# Mutations in a minibinder against a Shewanella YagK/YfjJ domain-containing protein

The target was a YagK/YfjJ domain-containing protein from Shewanella.

Target sequence: MKYISYQEWIEHGGQVYRVQAKPSGIHTQPFKTFLDELNWMLNAHSKVFLFRFDLRFSDDNQGMNNSNLLRIFFRRLVRQLQGHYQTKDIAYSWSRELEKAKQQHYHCILMMDGNRILRPHFLCIKIREIWLQISGGSPYWSRWYHFHRSDLRTQSKAIYHSSYLFKVRGKGYKPQYAKDYGHSNLREKVK

Starting binder sequence: MKKKFTSEQRRFYNRVYRELAALSKSSPEERSRAINKALKEAEKLKGGEDVLVDALDSLARAFDN

A model of the two together, with the target as the first chain:
């Protein structure tokens, strides 16, 4: 059961995080899972690279997709990034949005060791290539952040921007067997 | 080291590769439908999802130039 918070601040693990809760609220469980993945990365690495992007379908491919395409997308992306950047520590979260039978799209967060990546150029090329092949659609770039574990101001900005993924609005409309959220499981690794 | 498929995995790989390659000029909806169909078939095969991922990667490399 997912709990919904309408508070502009959410407490987790003894810390308080500013979030985009209004007007629709935030699904707290997937947001806290994202925080656990991010905190794992910050504990394992002195710097984190966090990239917010969207995946959209073409006009010719509306409403036929389920979360399985996202599973394939991230499996392929992670494998290629691990090889190129020489790191196994790649975290991600995604959410599905469909409002009133409008275009379906996915909001995505990717997190990597900030000592291995500074700029997203190669990452953007691979995201576009893989998504185009699978769906015929296009990514949309939002913003990336590159921050040291001690830079709490940049972390707060990145978390605030990322909290959008977990807004209640646009969730629950889905094809059979589609999920509203997905994520990596680095938080379960011992580091 | 070369990846080793069982005979069943090799047949699935070859069929899926051929079918998806033939859809390179098809609509995005048709390609996505074929991928979802292949995923359902992969669930019935031991290691099938890994085989499908390998086929998709091989197709992407074929057009990387």
């Amino acid at each position: 059961m997912k709990y919904i918070s309408y508070q502009e601040w959410i407490e987790h693990g003894g810390q308080v995080y500013r979030v985009q809760a209004k007007p629709s609220g935030i699904h707290t469980q997937p947001f806290k899972t994202f925080l656990d993945e991010l905190n794992w990365m910050l504990n394992a690495h002195s710097k984190v690279f966090l990239f917010r992007f969207d995946l959209r379908f073409s006009d010719d491919n509306q409403g036929m997709n389920n979360s399985n395409l996202l599973r394939i997308f991230f499996r392929r992306l992670v494998r290629q990034l691990q090889g190129h950047y020489q790191t196994k520590d790649i975290a991600y979260s995604w959410s599905r949005e469909l409002e009133k039978a409008k275009q379906q799209h996915y909001h995505c967060i990717l997190m990597m060791d900030g000592n291995r990546i500074l700029r997203p150029h190669f990452l953007c090329i691979k995201i576009r290539e893989i998504w185009l092949q699978i769906s015929g659609g296009s990514p949309y770039w939002s913003r990336w952040y590159h921050f040291h574990r001690s830079d709490l101001r940049t972390q707060s900005k990145a978390i605030y921007h990322s909290s959008y993924l977990f807004k209640v609005r646009g969730k629950g409309y889905k094809p059979q067997y589609a999920k509203d959220y997905g994520h990596s499981n680095l938080r379960e690794k011992v580091k | 080291m070369k990846k080793k498929f069982t005979s069943e995995q090799r047949r699935f790989y070859n069929r899926v590769y051929r079918e998806l390659a033939a859809l390179s000029k098809s609509s995005p909806e048709e390609r996505s439908r074929a991928i979802n169909k292949a995923l359902k078939e992969a669930e019935k095969l031991k290691g099938g999802e890994d085989v499908l991922v390998d086929a998709l990667d091989s197709l992407a490399r074929a057009f990387d130039n």

All structures and binding effects described here were computed, not measured, and only experiments could confirm them.

## Asp50Gln

Asp50Gln, in the binder's third helix, gave a large predicted loss against the starting design. Asp50 had formed a salt bridge with target Arg75, which a neutral amide cannot reproduce. The variant could not be placed reliably on the target, suggesting that this charge mattered.

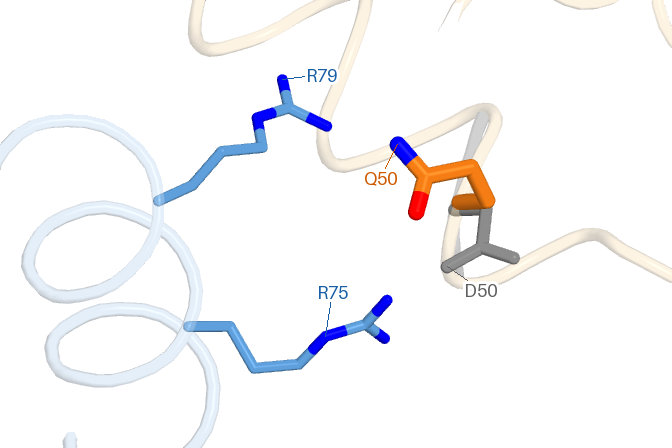
Asp50Gln overlaid on the earlier pose, with the old side chain gray, the new one orange, and target Arg75 and Arg79 blue. These views use one predicted model apiece and draw its polar contacts as dashes; the text goes by what most predictions agree on, which may be fewer bonds.

## Leu56Ser

Predicted binding was reduced by Leu56Ser, also in helix 3 of the starting design. Leucine had rested against target Arg76 while its backbone hydrogen-bonded to target Gln133. The variant's position was uncertain, but serine may have been too small to cover the arginine's aliphatic stem.

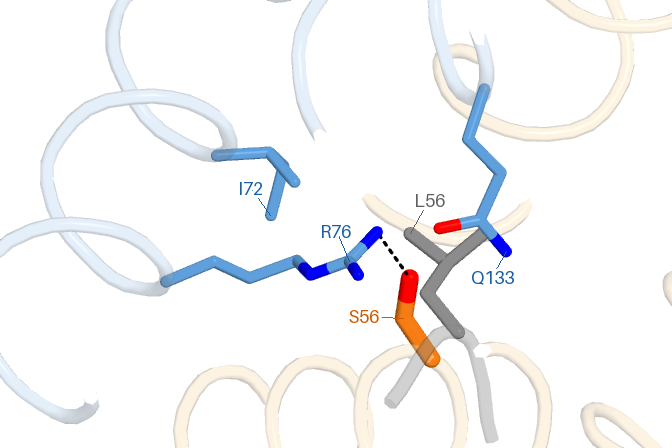
Leu56Ser beside target Ile72, Arg76 and Gln133.

## Leu56Thr

Leu56Thr left predicted binding essentially unchanged. Threonine preserved the packing on target Arg76 and the backbone hydrogen bond to target Gln133, and binder Val53 gained contact with target Arg75. Threonine's extra methyl group may have supplied surface that serine lacked. The starting design remained the best design so far.

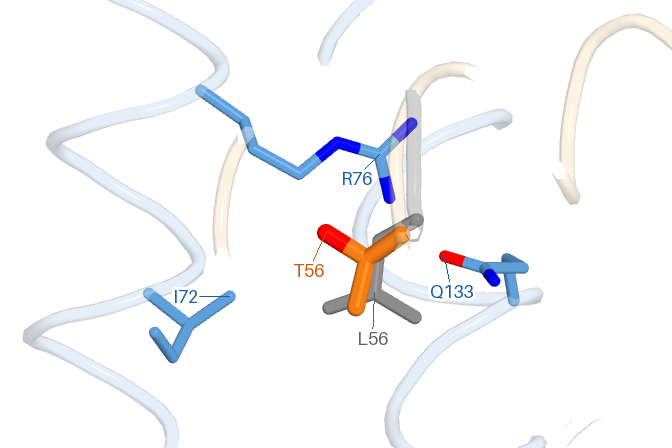
Leu56Thr with target Ile72, Arg76 and Gln133.

## Glu49Ser

The predicted effect of Glu49Ser, in helix 3, was strongly negative. Glutamate had formed salt bridges with target Arg71 and Arg75 and lain against target Ile72. Serine removed both charge and reach, and with no dependable model of the complex, their contributions could not be separated.

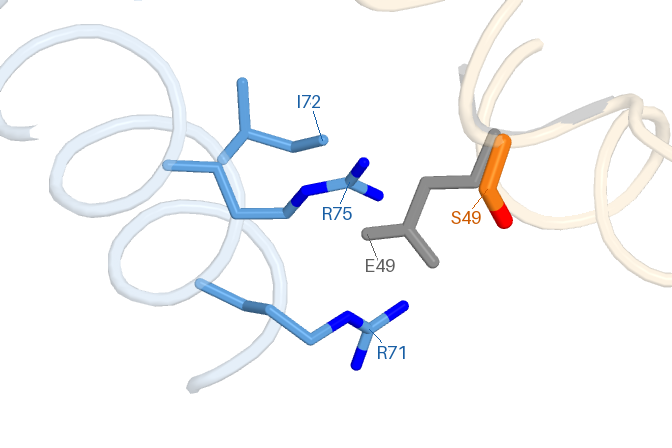
Glu49Ser superposed on the earlier pose, near target Arg71, Ile72 and Arg75.

## Leu39Phe

In binder helix 2, Leu39Phe sharply reduced predicted binding. Leucine had fitted against target Asn68 and Ile72, whereas the variant had no well-defined binding mode. A rigid aromatic ring was probably too bulky for that space.

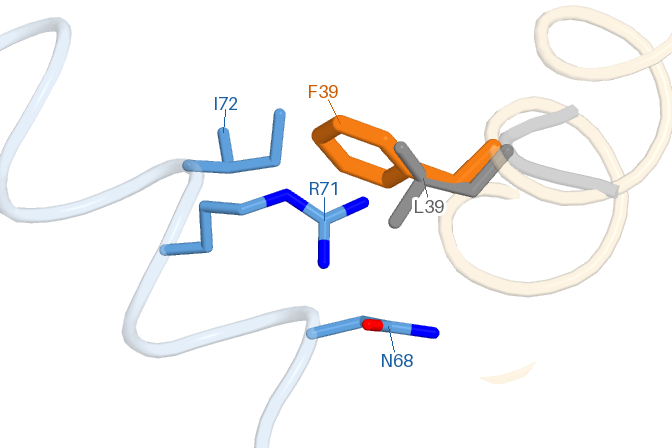
Leu39Phe laid onto the earlier pose, with target Asn68, Arg71 and Ile72.

## Leu56Phe

Leu56Phe led to a large predicted loss. Leucine's contacts with target Arg76 and Gln133 gave way to an uncertain arrangement. Since the smaller threonine had been tolerated, the ring may have crowded the facing target helices.

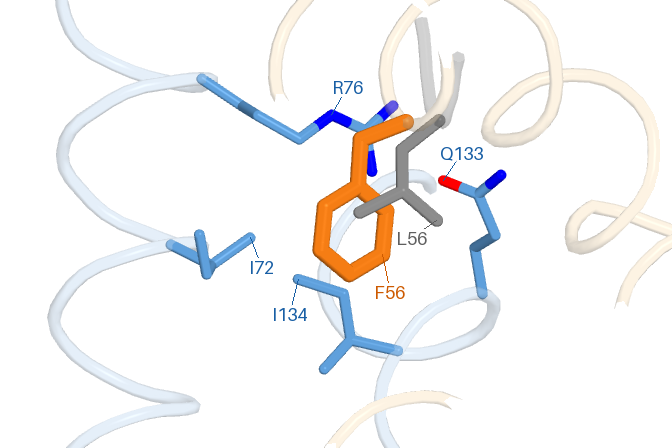
Leu56Phe overlaid on the earlier pose, among target Ile72, Arg76, Gln133 and Ile134.

## Glu49Lys

Glu49Lys had a strongly negative predicted effect. It put a positive charge where glutamate had paired with target Arg71 and Arg75. Repulsion was a plausible cause, although no reliable complex emerged to show it.

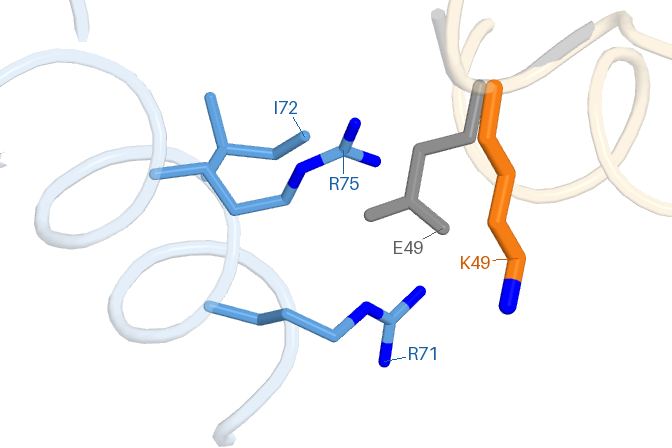
Glu49Lys superposed on the earlier pose, facing target Arg71, Ile72 and Arg75.

## Ser32Asn

Ser32Asn, in helix 2, produced a predicted loss. Serine had hydrogen-bonded to target Asn61 and to the backbone of target Ile134. Asparagine can also form hydrogen bonds, but its greater length may have spoiled that geometry; its own contacts could not be assigned with confidence.

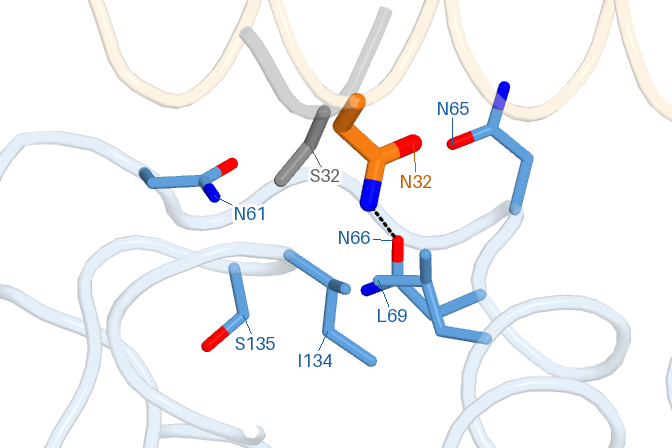
Ser32Asn amid target Asn61, Asn65, Asn66, Leu69, Ile134 and Ser135.

## Glu49Gln

With Glu49Gln, predicted binding was reduced, though less severely than with serine or lysine. Glutamine kept glutamate's length and much of its polarity but could not form salt bridges with target Arg71 and Arg75. Its length may have softened the loss, but its placement was doubtful.

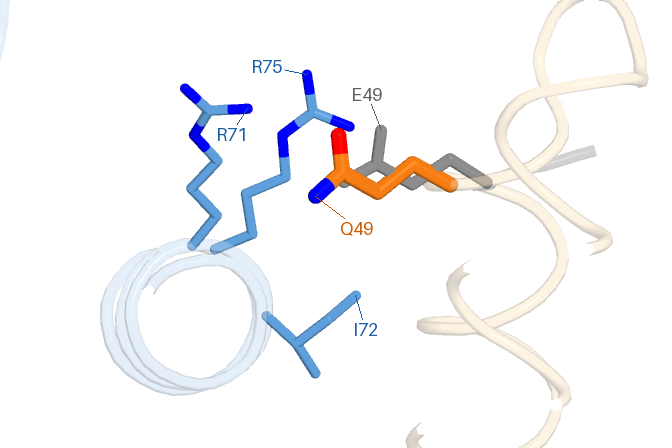
Glu49Gln next to target Arg71, Ile72 and Arg75.

## Glu29Gly

Glu29Gly, early in binder helix 2, brought a large predicted loss. Glutamate had leaned on Asn61 in a target loop, and the variant found no convincing position on the target. Glycine has no side chain to make that contact, and its flexibility may also have loosened the helix. The starting design was still the best design so far.

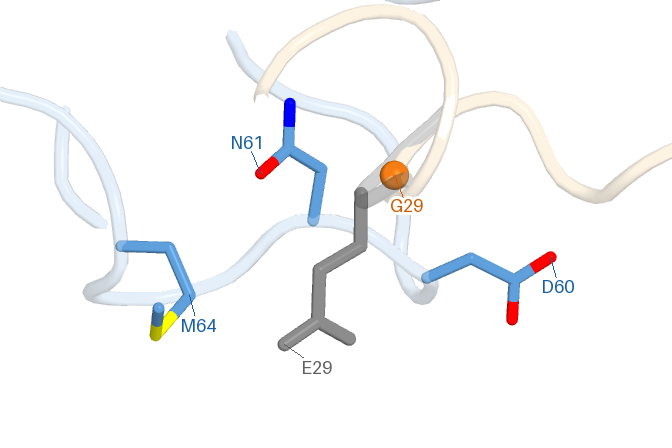
Glu29Gly overlaid on the earlier pose, near target Asp60, Asn61 and Met64.

## Glu49Leu

Glu49Leu gave a large predicted gain and became the best design so far. Leucine gave up glutamate's salt bridges and its contact with target Ile72, packing instead against target Arg75. Binder Val53 also gained contact with that arginine, while binder Asp57 lost its salt bridge to target Arg79.

A negative charge was therefore not required at position 49. Arginine has a nonpolar stem beneath its charged tip, and leucine, which also favors helices, may have covered it better than glutamate, serine, lysine or glutamine could. Leu49 was carried forward.

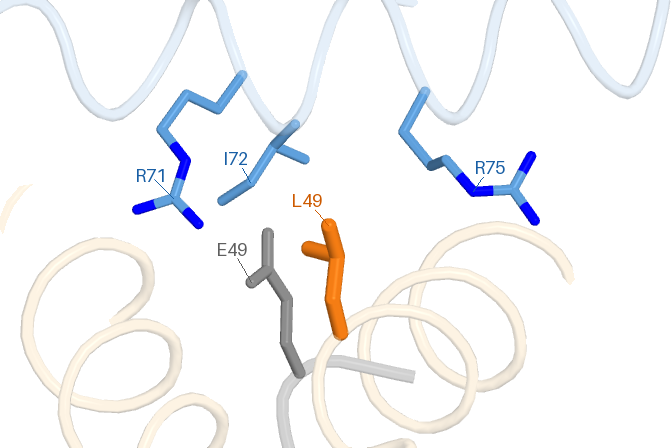
Glu49Leu with target Arg71, Ile72 and Arg75.

## Val53Tyr

Val53Tyr, in helix 3 of the Glu49Leu design, had a strongly negative predicted effect. Valine had sat against target Arg75, Arg76 and Arg79. Tyrosine can stack on arginine, but here its large ring may have held the two helices apart. The modelled complex was too uncertain to confirm this.

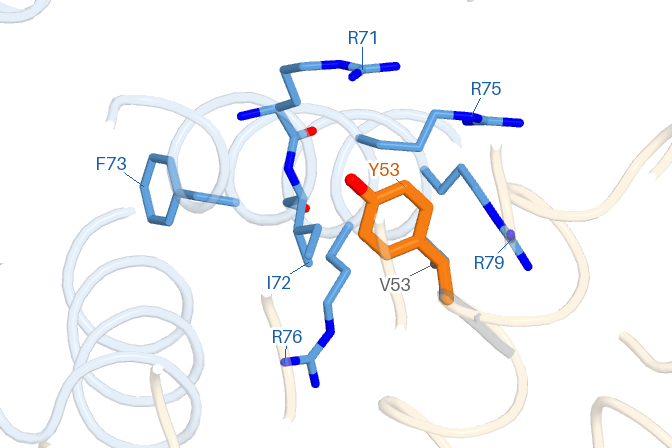
Val53Tyr superposed on the earlier pose, facing target Ile72, Arg75, Arg76 and Arg79.

## Asn36Trp

Asn36Trp, in helix 2, greatly reduced predicted binding relative to the Glu49Leu design. Asparagine had hydrogen-bonded to target Asn66, whereas tryptophan spread across target Met64, Asn65, Asn66 and Leu69. Binder Ser32 gained contact with target Ser135, and binder Glu43 a hydrogen bond to target Asn68.

However, binder Pro28 lost its packing on target Asp60 and Gly136, Ser32 lost its hydrogen bond to the backbone of target Ile134, and binder Lys3 came close to the like-charged target Arg79. The indole ring appeared to have shifted the binder, costing more than its new contacts returned.

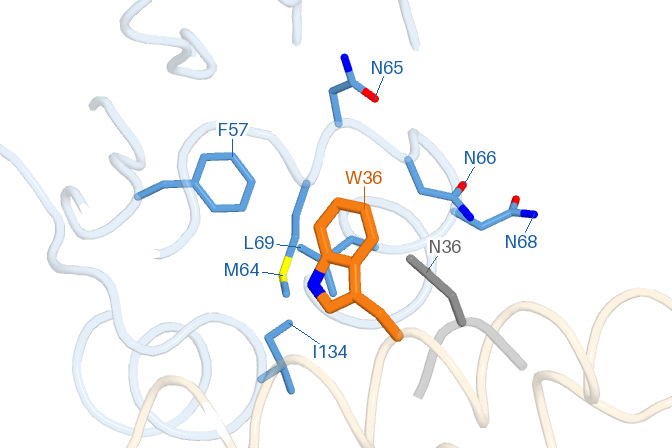
Asn36Trp among target Met64, Asn65, Asn66 and Leu69.

## Leu56Val

Adding Leu56Val to the Glu49Leu design caused a large predicted loss. Leucine had still lain against target Arg76, with its backbone bonded to target Gln133, but valine's contacts could not be established. A shorter, beta-branched side chain may have suited the helix poorly. That alone was an incomplete explanation, since the similarly shaped threonine had been tolerated in the starting design; either its hydroxyl or the different background could have mattered.

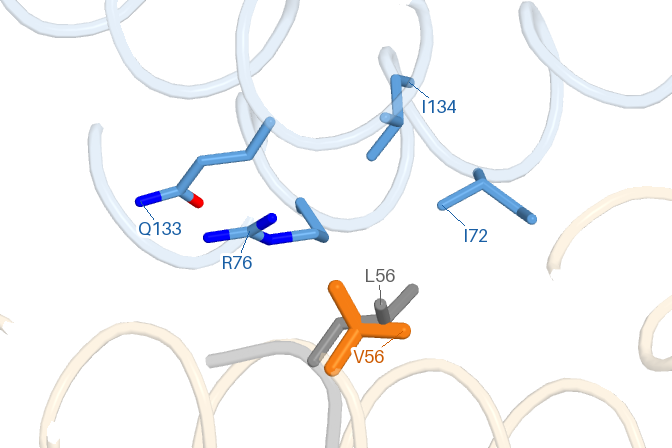
Leu56Val beside target Ile72, Arg76, Gln133 and Ile134.

## Val53Ala

With Val53Ala, predicted binding improved over the Glu49Leu design. Where valine had pressed against target Arg75, Arg76 and Arg79, alanine only grazed target Ile72, Arg76 and Arg79. The gains lay nearby: binder Leu49 and Leu56 both reached target Ile72, and binder Asp57 recovered its salt bridge with target Arg79.

A small, helix-favoring residue probably let helix 3 settle more closely against the target, which would also fit the loss with tyrosine. Glu49Leu+Val53Ala became the best design so far.

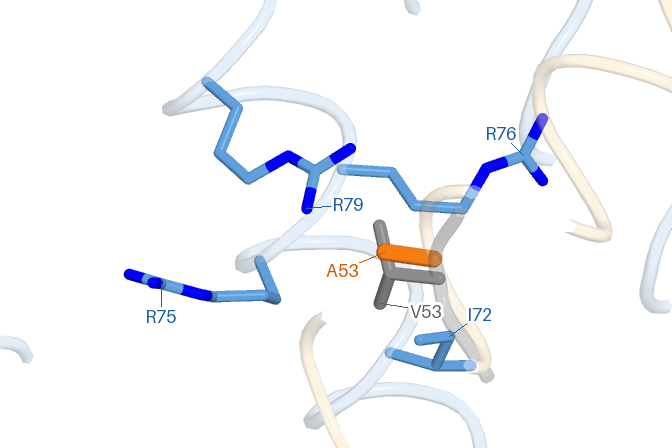
Val53Ala with target Ile72, Arg75, Arg76 and Arg79.

## Asn36Trp on Glu49Leu+Val53Ala

When Asn36Trp was added to Glu49Leu+Val53Ala, the predicted effect was again strongly negative. Asparagine had here hydrogen-bonded to the backbone of target Asn65, while tryptophan merely brushed target Gly63, Met64 and Asn66. Binder Pro28 left target Asp60 and Gly136 for Leu132, and binder Ser32 traded its hydrogen bond to the backbone of target Ile134 for one to that of Ser135, against which it also packed. The same contacts had been lost in both backgrounds, suggesting that the ring displaced this end of helix 2.

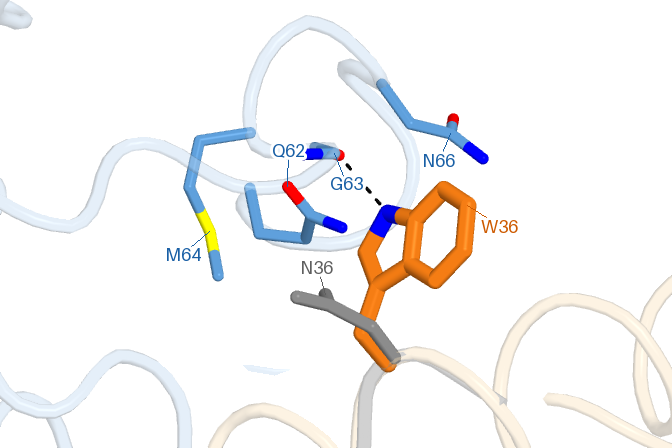
Asn36Trp with the earlier binder laid onto the new pose, near target Gln62, Gly63, Met64 and Asn66.

## Ala60Gly

Ala60Gly, in helix 3, gave a large predicted loss against Glu49Leu+Val53Ala. Alanine had made only marginal contact with target Arg76 and Gln133, and the variant could not be positioned reliably. Such light contacts did not explain the size of the loss; glycine may instead have destabilized the helix.

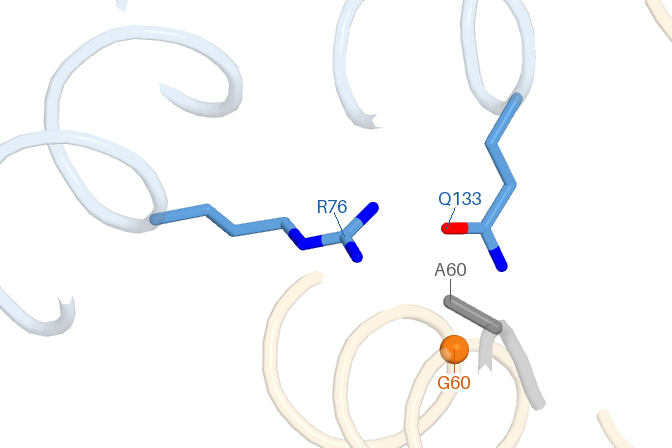
Ala60Gly near target Arg76 and Gln133.

## The final design

The best design overall was Glu49Leu+Val53Ala, which showed a large predicted gain over the starting design and a confidently modelled interface.

Final binder sequence: MKKKFTSEQRRFYNRVYRELAALSKSSPEERSRAINKALKEAEKLKGGLDVLADALDSLARAFDN

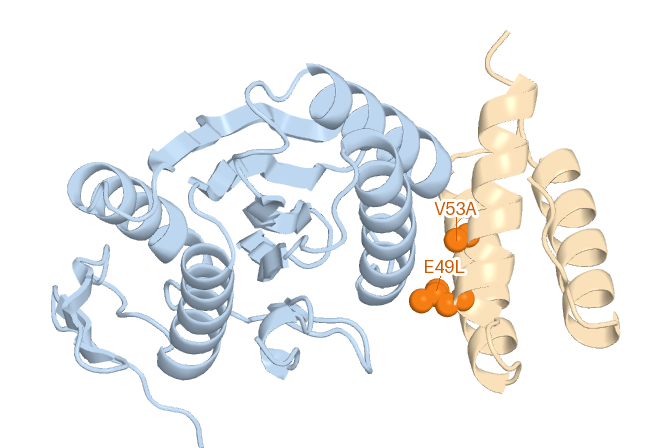
The final complex, with the target pale blue, the binder pale orange, and the side chains from Glu49Leu+Val53Ala as orange spheres.

## What this target wants from a binder

The predictions favored a binder that met the target's arginine-rich helix with both acidic and aliphatic side chains. In the final model, binder Asp50, Asp54 and Asp57 together paired with target Arg75, Arg76 and Arg79, and binder Glu43 with target Arg71, although of these only Asp50 was tested by mutation. Binder Leu39, Leu49, Leu52 and Leu56 surrounded target Ile72, with Leu49 and Leu56 also lying against arginines. Leucine was preferred at position 49 even over a salt-bridging glutamate, and alanine at position 53, where a small side chain seemed to help its neighbors make contact.

Along binder helix 2, the predictions favored keeping the compact polar Ser32 and Asn36, which hydrogen-bonded to the target's backbone, and Glu29 beside target Asn61. Binder Pro28 and Ile35 added packing but were not varied. The changes to avoid were aromatic rings at binder positions 36, 39, 53 and 56, glycine at 29 and 60, asparagine at 32, and removal of the charge at 50. Serine, glutamine and lysine were also disfavored at 49, as were serine and valine at 56, where threonine was the only tolerated replacement among those tried.